# Substitutions in a nanobody against the molybdopterin synthase sulfur carrier subunit

A loop methionine, with a long and flexible hydrophobic side chain, is the landmark of this site on the molybdopterin synthase sulfur carrier subunit from a Pseudomonadota bacterium. The binder is a 125-residue nanobody, numbered sequentially rather than by an antibody scheme. All structures and binding effects here are computed, and none has been measured.

Target sequence: MMGKVNVRFFANLKDLAGTDSLDFEIKDNMTVKEFVSKLLNELPALKAMMEQRRVFISINQEMAQNDDIIKDGDEIGLLPPFSGG

Starting design: QVQLVESGGGSVQAGGSLRLSCAASGSILDFSVVGWFRQAPGKEREGVAALLIEYGITYYANSVKGRFTVSLDNAKNTVYLQMNSLKPEDTALYYCAAADKDSELGVEEEDFAYWGQGTQVTVSA

Predicted structure:
């Protein structure tokens, strides 16, 4: 079964992604780690940045870990490593 | 000069609720993260919850997820920790802590520069 999440990009990550947000297809039992890998294959500018700097992931406004499971309808946030001004 | 003052601690029976408050001498919005830590007698201090101020994103330790909620009341310049369904193992001295706005984001004890004196929470069986 396939699902969909809304991905939101914070701060300078909007420019690297070329959008404030996008809808992204997911599979059942998809982990945060798998999601990030799949997302970055579609967003080469963001992938390049993440190879140099850590990026944090949130699920529904709560910080997530690599093994957390993403569900249909979730809001996924990508955050830069520093609080932006 | 940053000062953090906790309040709202006390004694409650298991299953009860308490709300802790953390007031800052300067604006809460000048921090990158405000967090709650606790230390039970004979144990190391551990992270409980945190709020990433600019993003409004929360963190909770697994032991408190679904029971505790961290929030910001901007008008009162105060961060709250609402603690529901309290258990005896939640008994501890609870500290508010804050990180500088320019610091690297994180929720570990070492990421926080400013600490309050703590407020005692005691949960009886």

The methionine is the target's Met63, which shares a loop with Gln61 and Glu62. Nearby are the strand residues Phe10, Phe56, Ser58 and Leu79, and a tail that includes Pro80, Pro81, Phe82 and Ser83. At the start, the binder's CDR2 lies along the Met63 loop and reaches the strands and tail, while CDR3 meets Phe56, Pro81 and Phe82.

## T58F

For the T58F variant, the predicted binding affinity improves. The binder's Thr58, in CDR2, forms backbone-to-backbone hydrogen bonds with the target's Gln61 and Met63. Phe58 keeps these but gives up a further hydrogen bond to the Gln61 backbone, and the binder's Tyr55 loses contact with the target's Pro80. The contacts therefore don't explain the gain. T58F is carried forward.

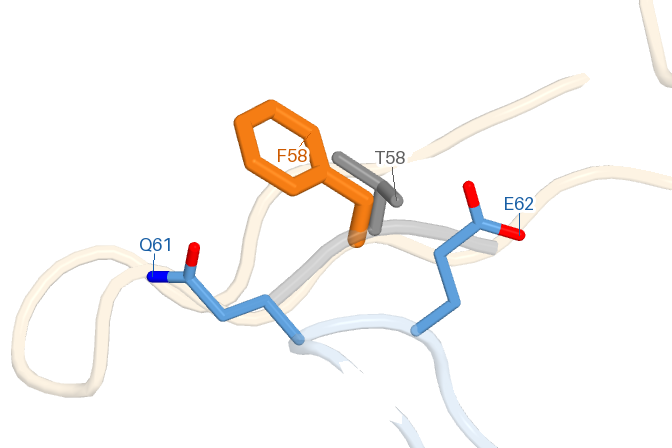
T58F beside the target's Gln61 and Glu62, with the old side chain in gray, the new one in orange and target residues in blue. These views use one predicted model apiece and draw its polar contacts as dashes; the discussion ignores those that don't recur across predictions.

## G56N

For the G56N variant, the modelled strength of binding stays about the same. The binder's Gly56, in CDR2, only grazes the target's Gln61, whereas Asn56 hydrogen bonds to it through its own backbone. An exposed hydrogen bond may be worth little because water offers the same thing. Gly56 stays.

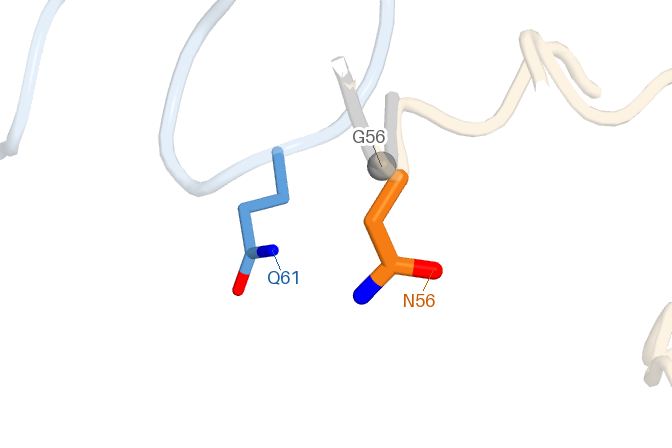
G56N with the target's Gln61.

## I57V

I57V is predicted to be beneficial. In CDR2, the binder's Ile57 nestles among the target's Ser58, Gln61, Glu62, Met63 and Leu79, and valine reaches all of them with one carbon fewer. Elsewhere, the binder's Glu54 gains a hydrogen bond to the target's Ser83, while its Leu105 leaves Phe82. The smaller side chain may settle more comfortably into a tight space. The best design so far now carries T58F and I57V.

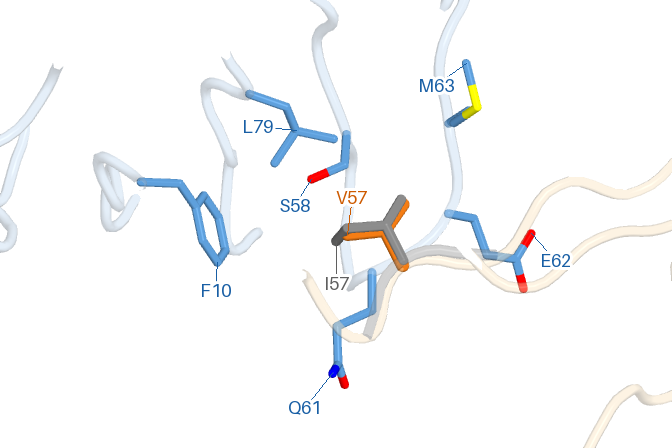
I57V among the target's Phe10, Ser58, Gln61, Glu62, Met63 and Leu79.

## L52T

L52T is expected to weaken binding sharply. The binder's Leu52, in CDR2, rests against the target's Met63, which the shorter, more polar threonine hardly reaches. The binder's Leu105 picks up contacts with Met63 and Leu79, but the hydrogen bonds from its Glu54 to Ser83 and from its Gly56 backbone to Gln61 disappear. Leucine probably gives the methionine hydrophobic cover that is hard to replace, and it stays.

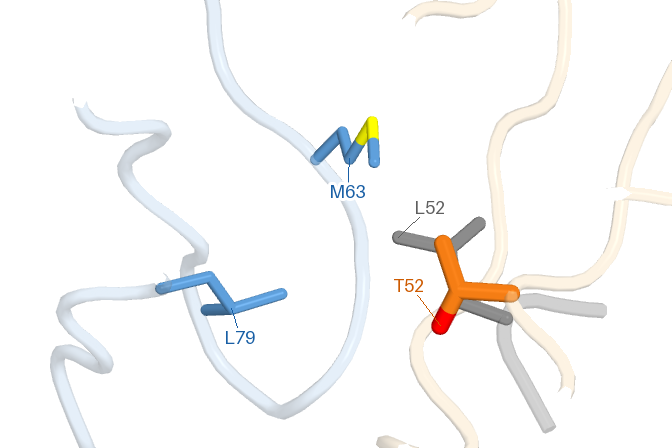
L52T with the target's Met63 and Leu79.

## F58D

For the F58D variant, the predicted affinity declines steeply. The binder's Phe58 pairs its backbone with the target's Gln61 and Met63, but with aspartate no reliable bound arrangement emerges, so there are no new contacts to read. Repulsion from the target's nearby Glu62 is a plausible cause. Phe58 is retained.

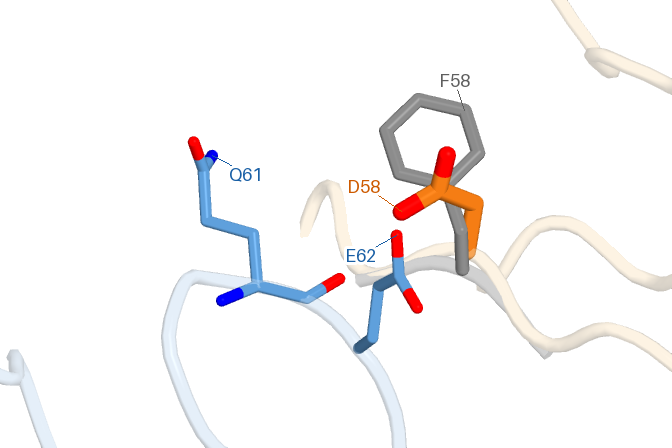
F58D, with the variant laid onto the earlier design's pose, beside the target's Gln61 and Glu62.

## V107Y

For the V107Y variant, the computed strength of binding is largely unchanged. The binder's Val107, in CDR3, just brushes the target's Met63. Tyrosine lies against both Met63 and Phe56, but the binder's Leu52 loses its own Met63 contact. This looks like one hydrophobic contact traded for another, and Val107 stays.

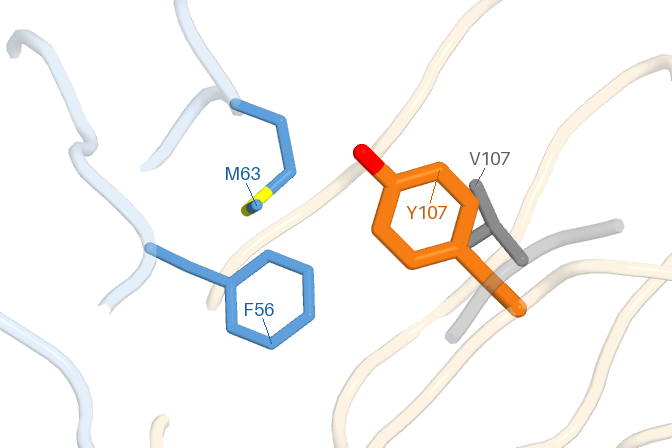
V107Y with the target's Phe56 and Met63.

## S103W

The predicted verdict on S103W is strongly detrimental. The binder's Ser103, in CDR3, sits at the fringe of the target's Pro81 and Phe82, and tryptophan manages only a glancing contact with Phe82. The binder shifts on the target. Its Glu104 leaves Phe82, its Leu105 loses the backbone hydrogen bond with Pro81, and its Glu54 loses the bond to Ser83. The bulky ring seems to unsettle its neighbours' hold on the tail, so serine stays.

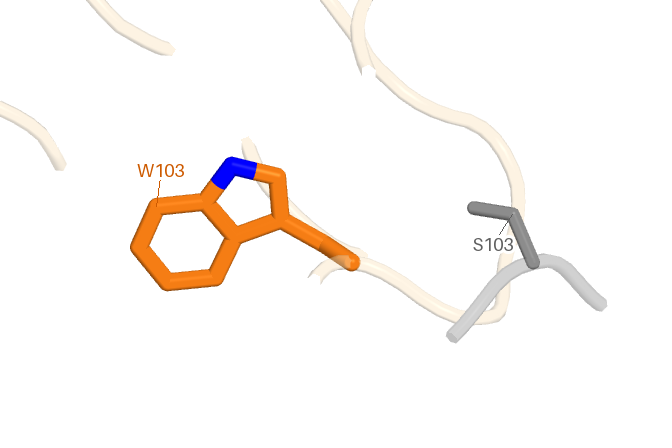
S103W, with the old binder laid onto the new pose and no target residue close enough to draw.

## F58N

F58N is expected to leave binding roughly as is. The binder's Asn58 keeps the backbone pairing that Phe58 has with the target's Gln61 and Met63, although the bond from the binder's Gly56 to Gln61 goes. An aromatic ring is apparently unnecessary here. Asparagine is also close to aspartate in shape, which points to charge as the trouble with F58D. Phe58 remains in the best design so far.

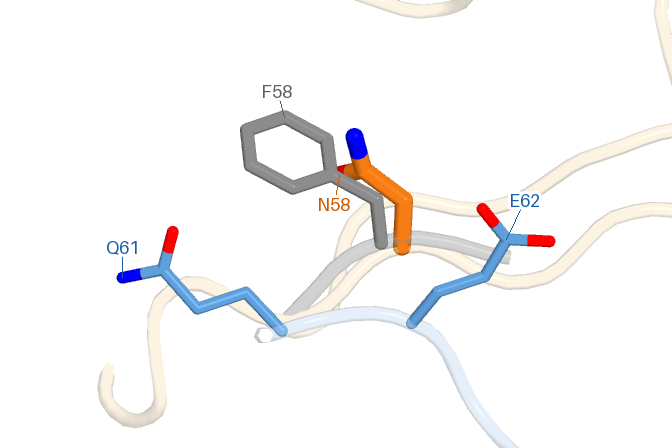
F58N beside the target's Gln61 and Glu62.

## V57L

For the V57L variant, the modelled affinity falls a long way. Like the binder's Val57, leucine contacts the target's Ser58, Gln61 and Leu79, but it loses Glu62 and Met63. The Gly56 backbone bond to Gln61 also goes. Valine and isoleucine both branch right next to the backbone, whereas leucine branches farther out, so this space probably selects for shape as well as hydrophobicity. Val57 stays.

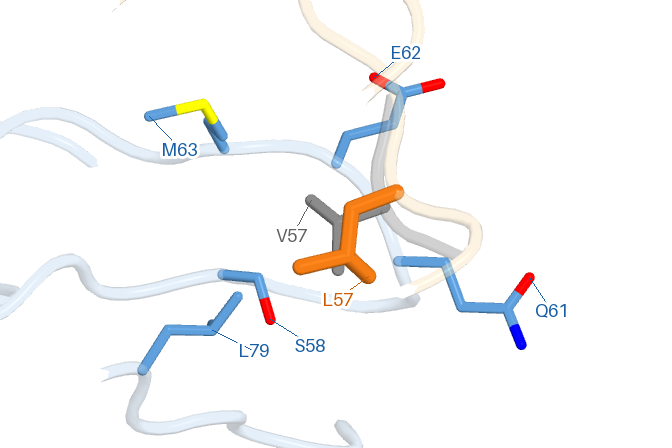
V57L among the target's Ser58, Gln61, Glu62, Met63 and Leu79.

## S103Y

For the S103Y variant, the predicted strength of binding shrinks greatly. Tyrosine stays as marginal to the target's Pro81 and Phe82 as the binder's Ser103 is. The binder's Ser32 and Tyr55 gain contact with Phe82, but the losses seen with tryptophan recur: Glu54 with Ser83, Glu104 with Phe82, and the Leu105 backbone with Pro81. Large aromatics here appear to disturb the tail contacts, and Ser103 is kept.

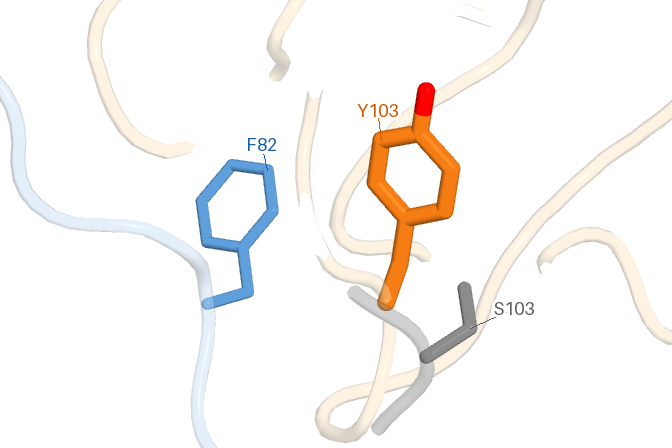
S103Y with the target's Phe82.

## Y55I

Y55I is computed to be highly detrimental. The binder's Tyr55, in CDR2, spans the target's Phe10, Leu79, Pro80 and Ser83. Isoleucine keeps Phe10 and Leu79 but swaps the others for Phe82, which the binder's Leu105 now also touches. The hydrogen bonds from Glu54 to Ser83 and from Leu105 to Pro81 are lost. Hydrophobicity alone seems insufficient without tyrosine's reach and flat ring, so Tyr55 stays.

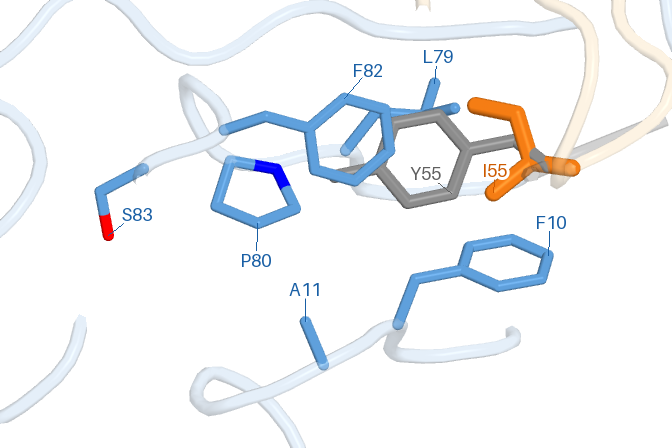
Y55I with the target's Phe10, Ala11, Leu79, Pro80, Phe82 and Ser83.

## S32R

S32R is expected to improve binding. The binder's Ser32, in CDR1, has no lasting contact with the target, while the longer arginine lightly touches Pro81, Phe82 and Ser83. It may help shelter the tail, but such faint contacts don't establish a cause. S32R joins T58F and I57V in the best design so far.

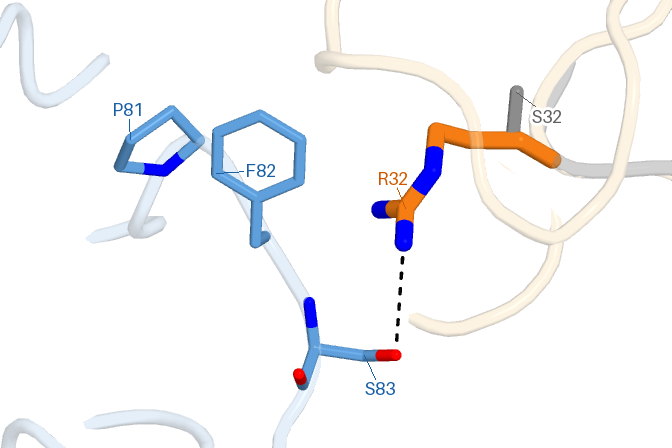
S32R near the target's Pro81, Phe82 and Ser83.

## L52R

For the L52R variant, the computed affinity drops heavily. Where the binder's Leu52 covers the target's Met63, arginine instead contacts Phe56 and Leu79 and hydrogen bonds to the Pro80 backbone. The binder shifts, its Tyr55 loses its own bond to Pro80, and its Glu104 leaves Pro81 and Phe82. As with threonine, giving up the Met63 contact looks costly, and arginine also brings a charge among hydrophobic residues. Leu52 is retained.

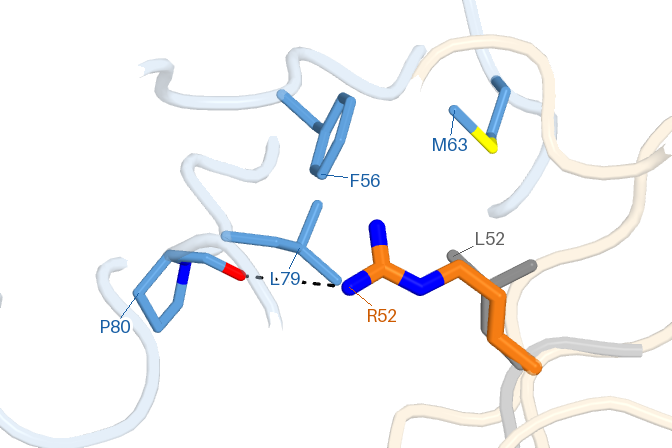
L52R with the target's Phe56, Met63, Leu79 and Pro80.

## Y55Q

For the Y55Q variant, the predicted strength of binding falls markedly. In the best design so far, the binder's Tyr55 lies against the target's Phe10, Leu79 and Pro80 and hydrogen bonds to the Pro80 backbone. Glutamine keeps only Phe10 and Leu79. Isoleucine loses Pro80 too, which suggests that bridging from strands to tail is tyrosine's contribution. Tyr55 stays.

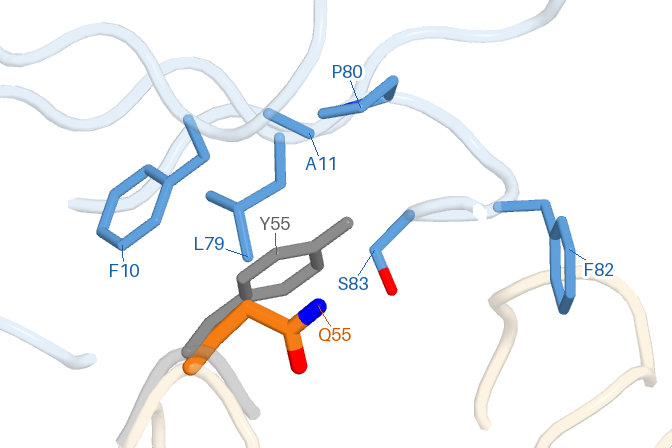
Y55Q with the target's Phe10, Ala11, Leu79, Pro80, Phe82 and Ser83.

## F58Y

F58Y comes out as inconsequential for predicted binding. The binder's Tyr58 makes the same backbone bonds as Phe58 with the target's Gln61 and Met63, and its added hydroxyl finds no evident partner. Phe58 stays.

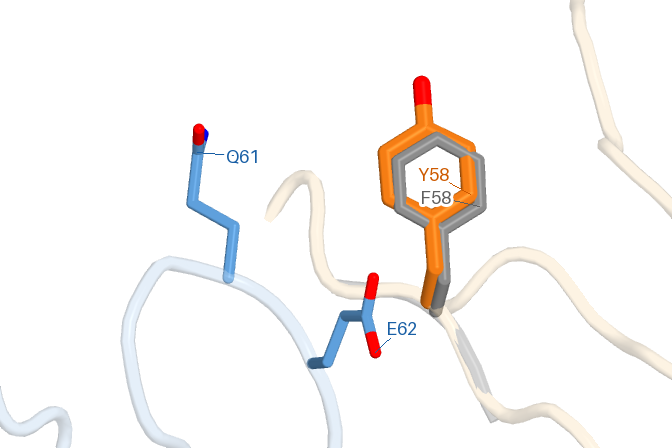
F58Y beside the target's Gln61 and Glu62.

## F58I

F58I is expected to weaken binding severely. The binder's backbone bonds with the target's Gln61 and Met63 survive, so the contacts don't explain it. Isoleucine does share threonine's branch next to the backbone, and both fare worse than phenylalanine, while asparagine and tyrosine lack that branch and roughly match it. This shape may fit poorly at position 58. Phe58 is kept.

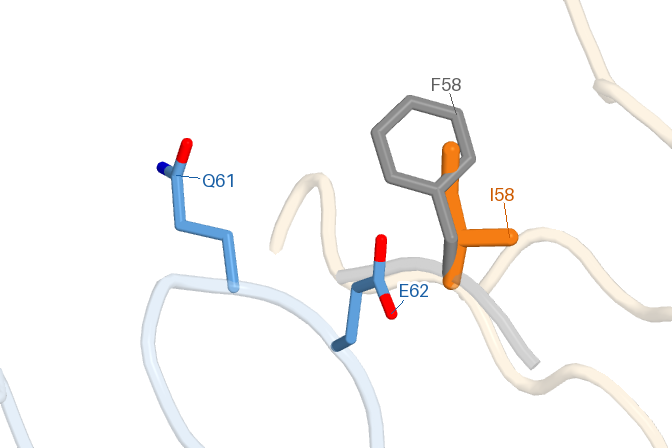
F58I beside the target's Gln61 and Glu62.

## What this target wants from a binder

The best design overall carries S32R, I57V and T58F. It is predicted to bind far better than the starting design, with a confidently modelled interface.

Final design: QVQLVESGGGSVQAGGSLRLSCAASGSILDFRVVGWFRQAPGKEREGVAALLIEYGVFYYANSVKGRFTVSLDNAKNTVYLQMNSLKPEDTALYYCAAADKDSELGVEEEDFAYWGQGTQVTVSA

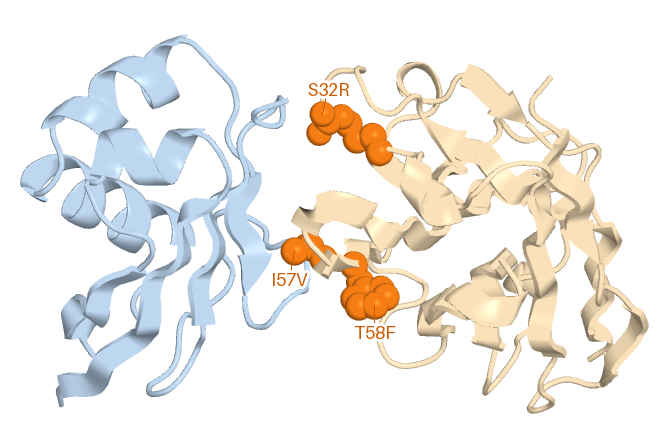
The final complex, with the target in pale blue, the binder in pale orange and the side chains that differ from the start as orange spheres.

The predictions favor an interface carried mainly by CDR2. They call for a hydrophobic leucine at binder position 52 against the target's Met63, a tyrosine at 55 bridging Phe10, Leu79 and Pro80, and a compact valine at 57. Position 58 pairs its backbone with Gln61 and Met63 and does best with a neutral side chain unbranched at its first carbon, such as phenylalanine, tyrosine or asparagine. The binder's Tyr59 and Tyr60 also contact Met63 and Glu62, respectively, though neither is varied here.

Along the target's tail, the predictions favor keeping serine at binder position 103, with Glu104 against Pro81 and Phe82 and the Leu105 backbone bonded to Pro81. Arginine at 32 helps from the edge, while the substitutions tried at 56 and 107 make little difference.

The predictions disfavor threonine or arginine at 52, isoleucine or glutamine at 55, leucine at 57, aspartate or isoleucine at 58, and large aromatics at 103.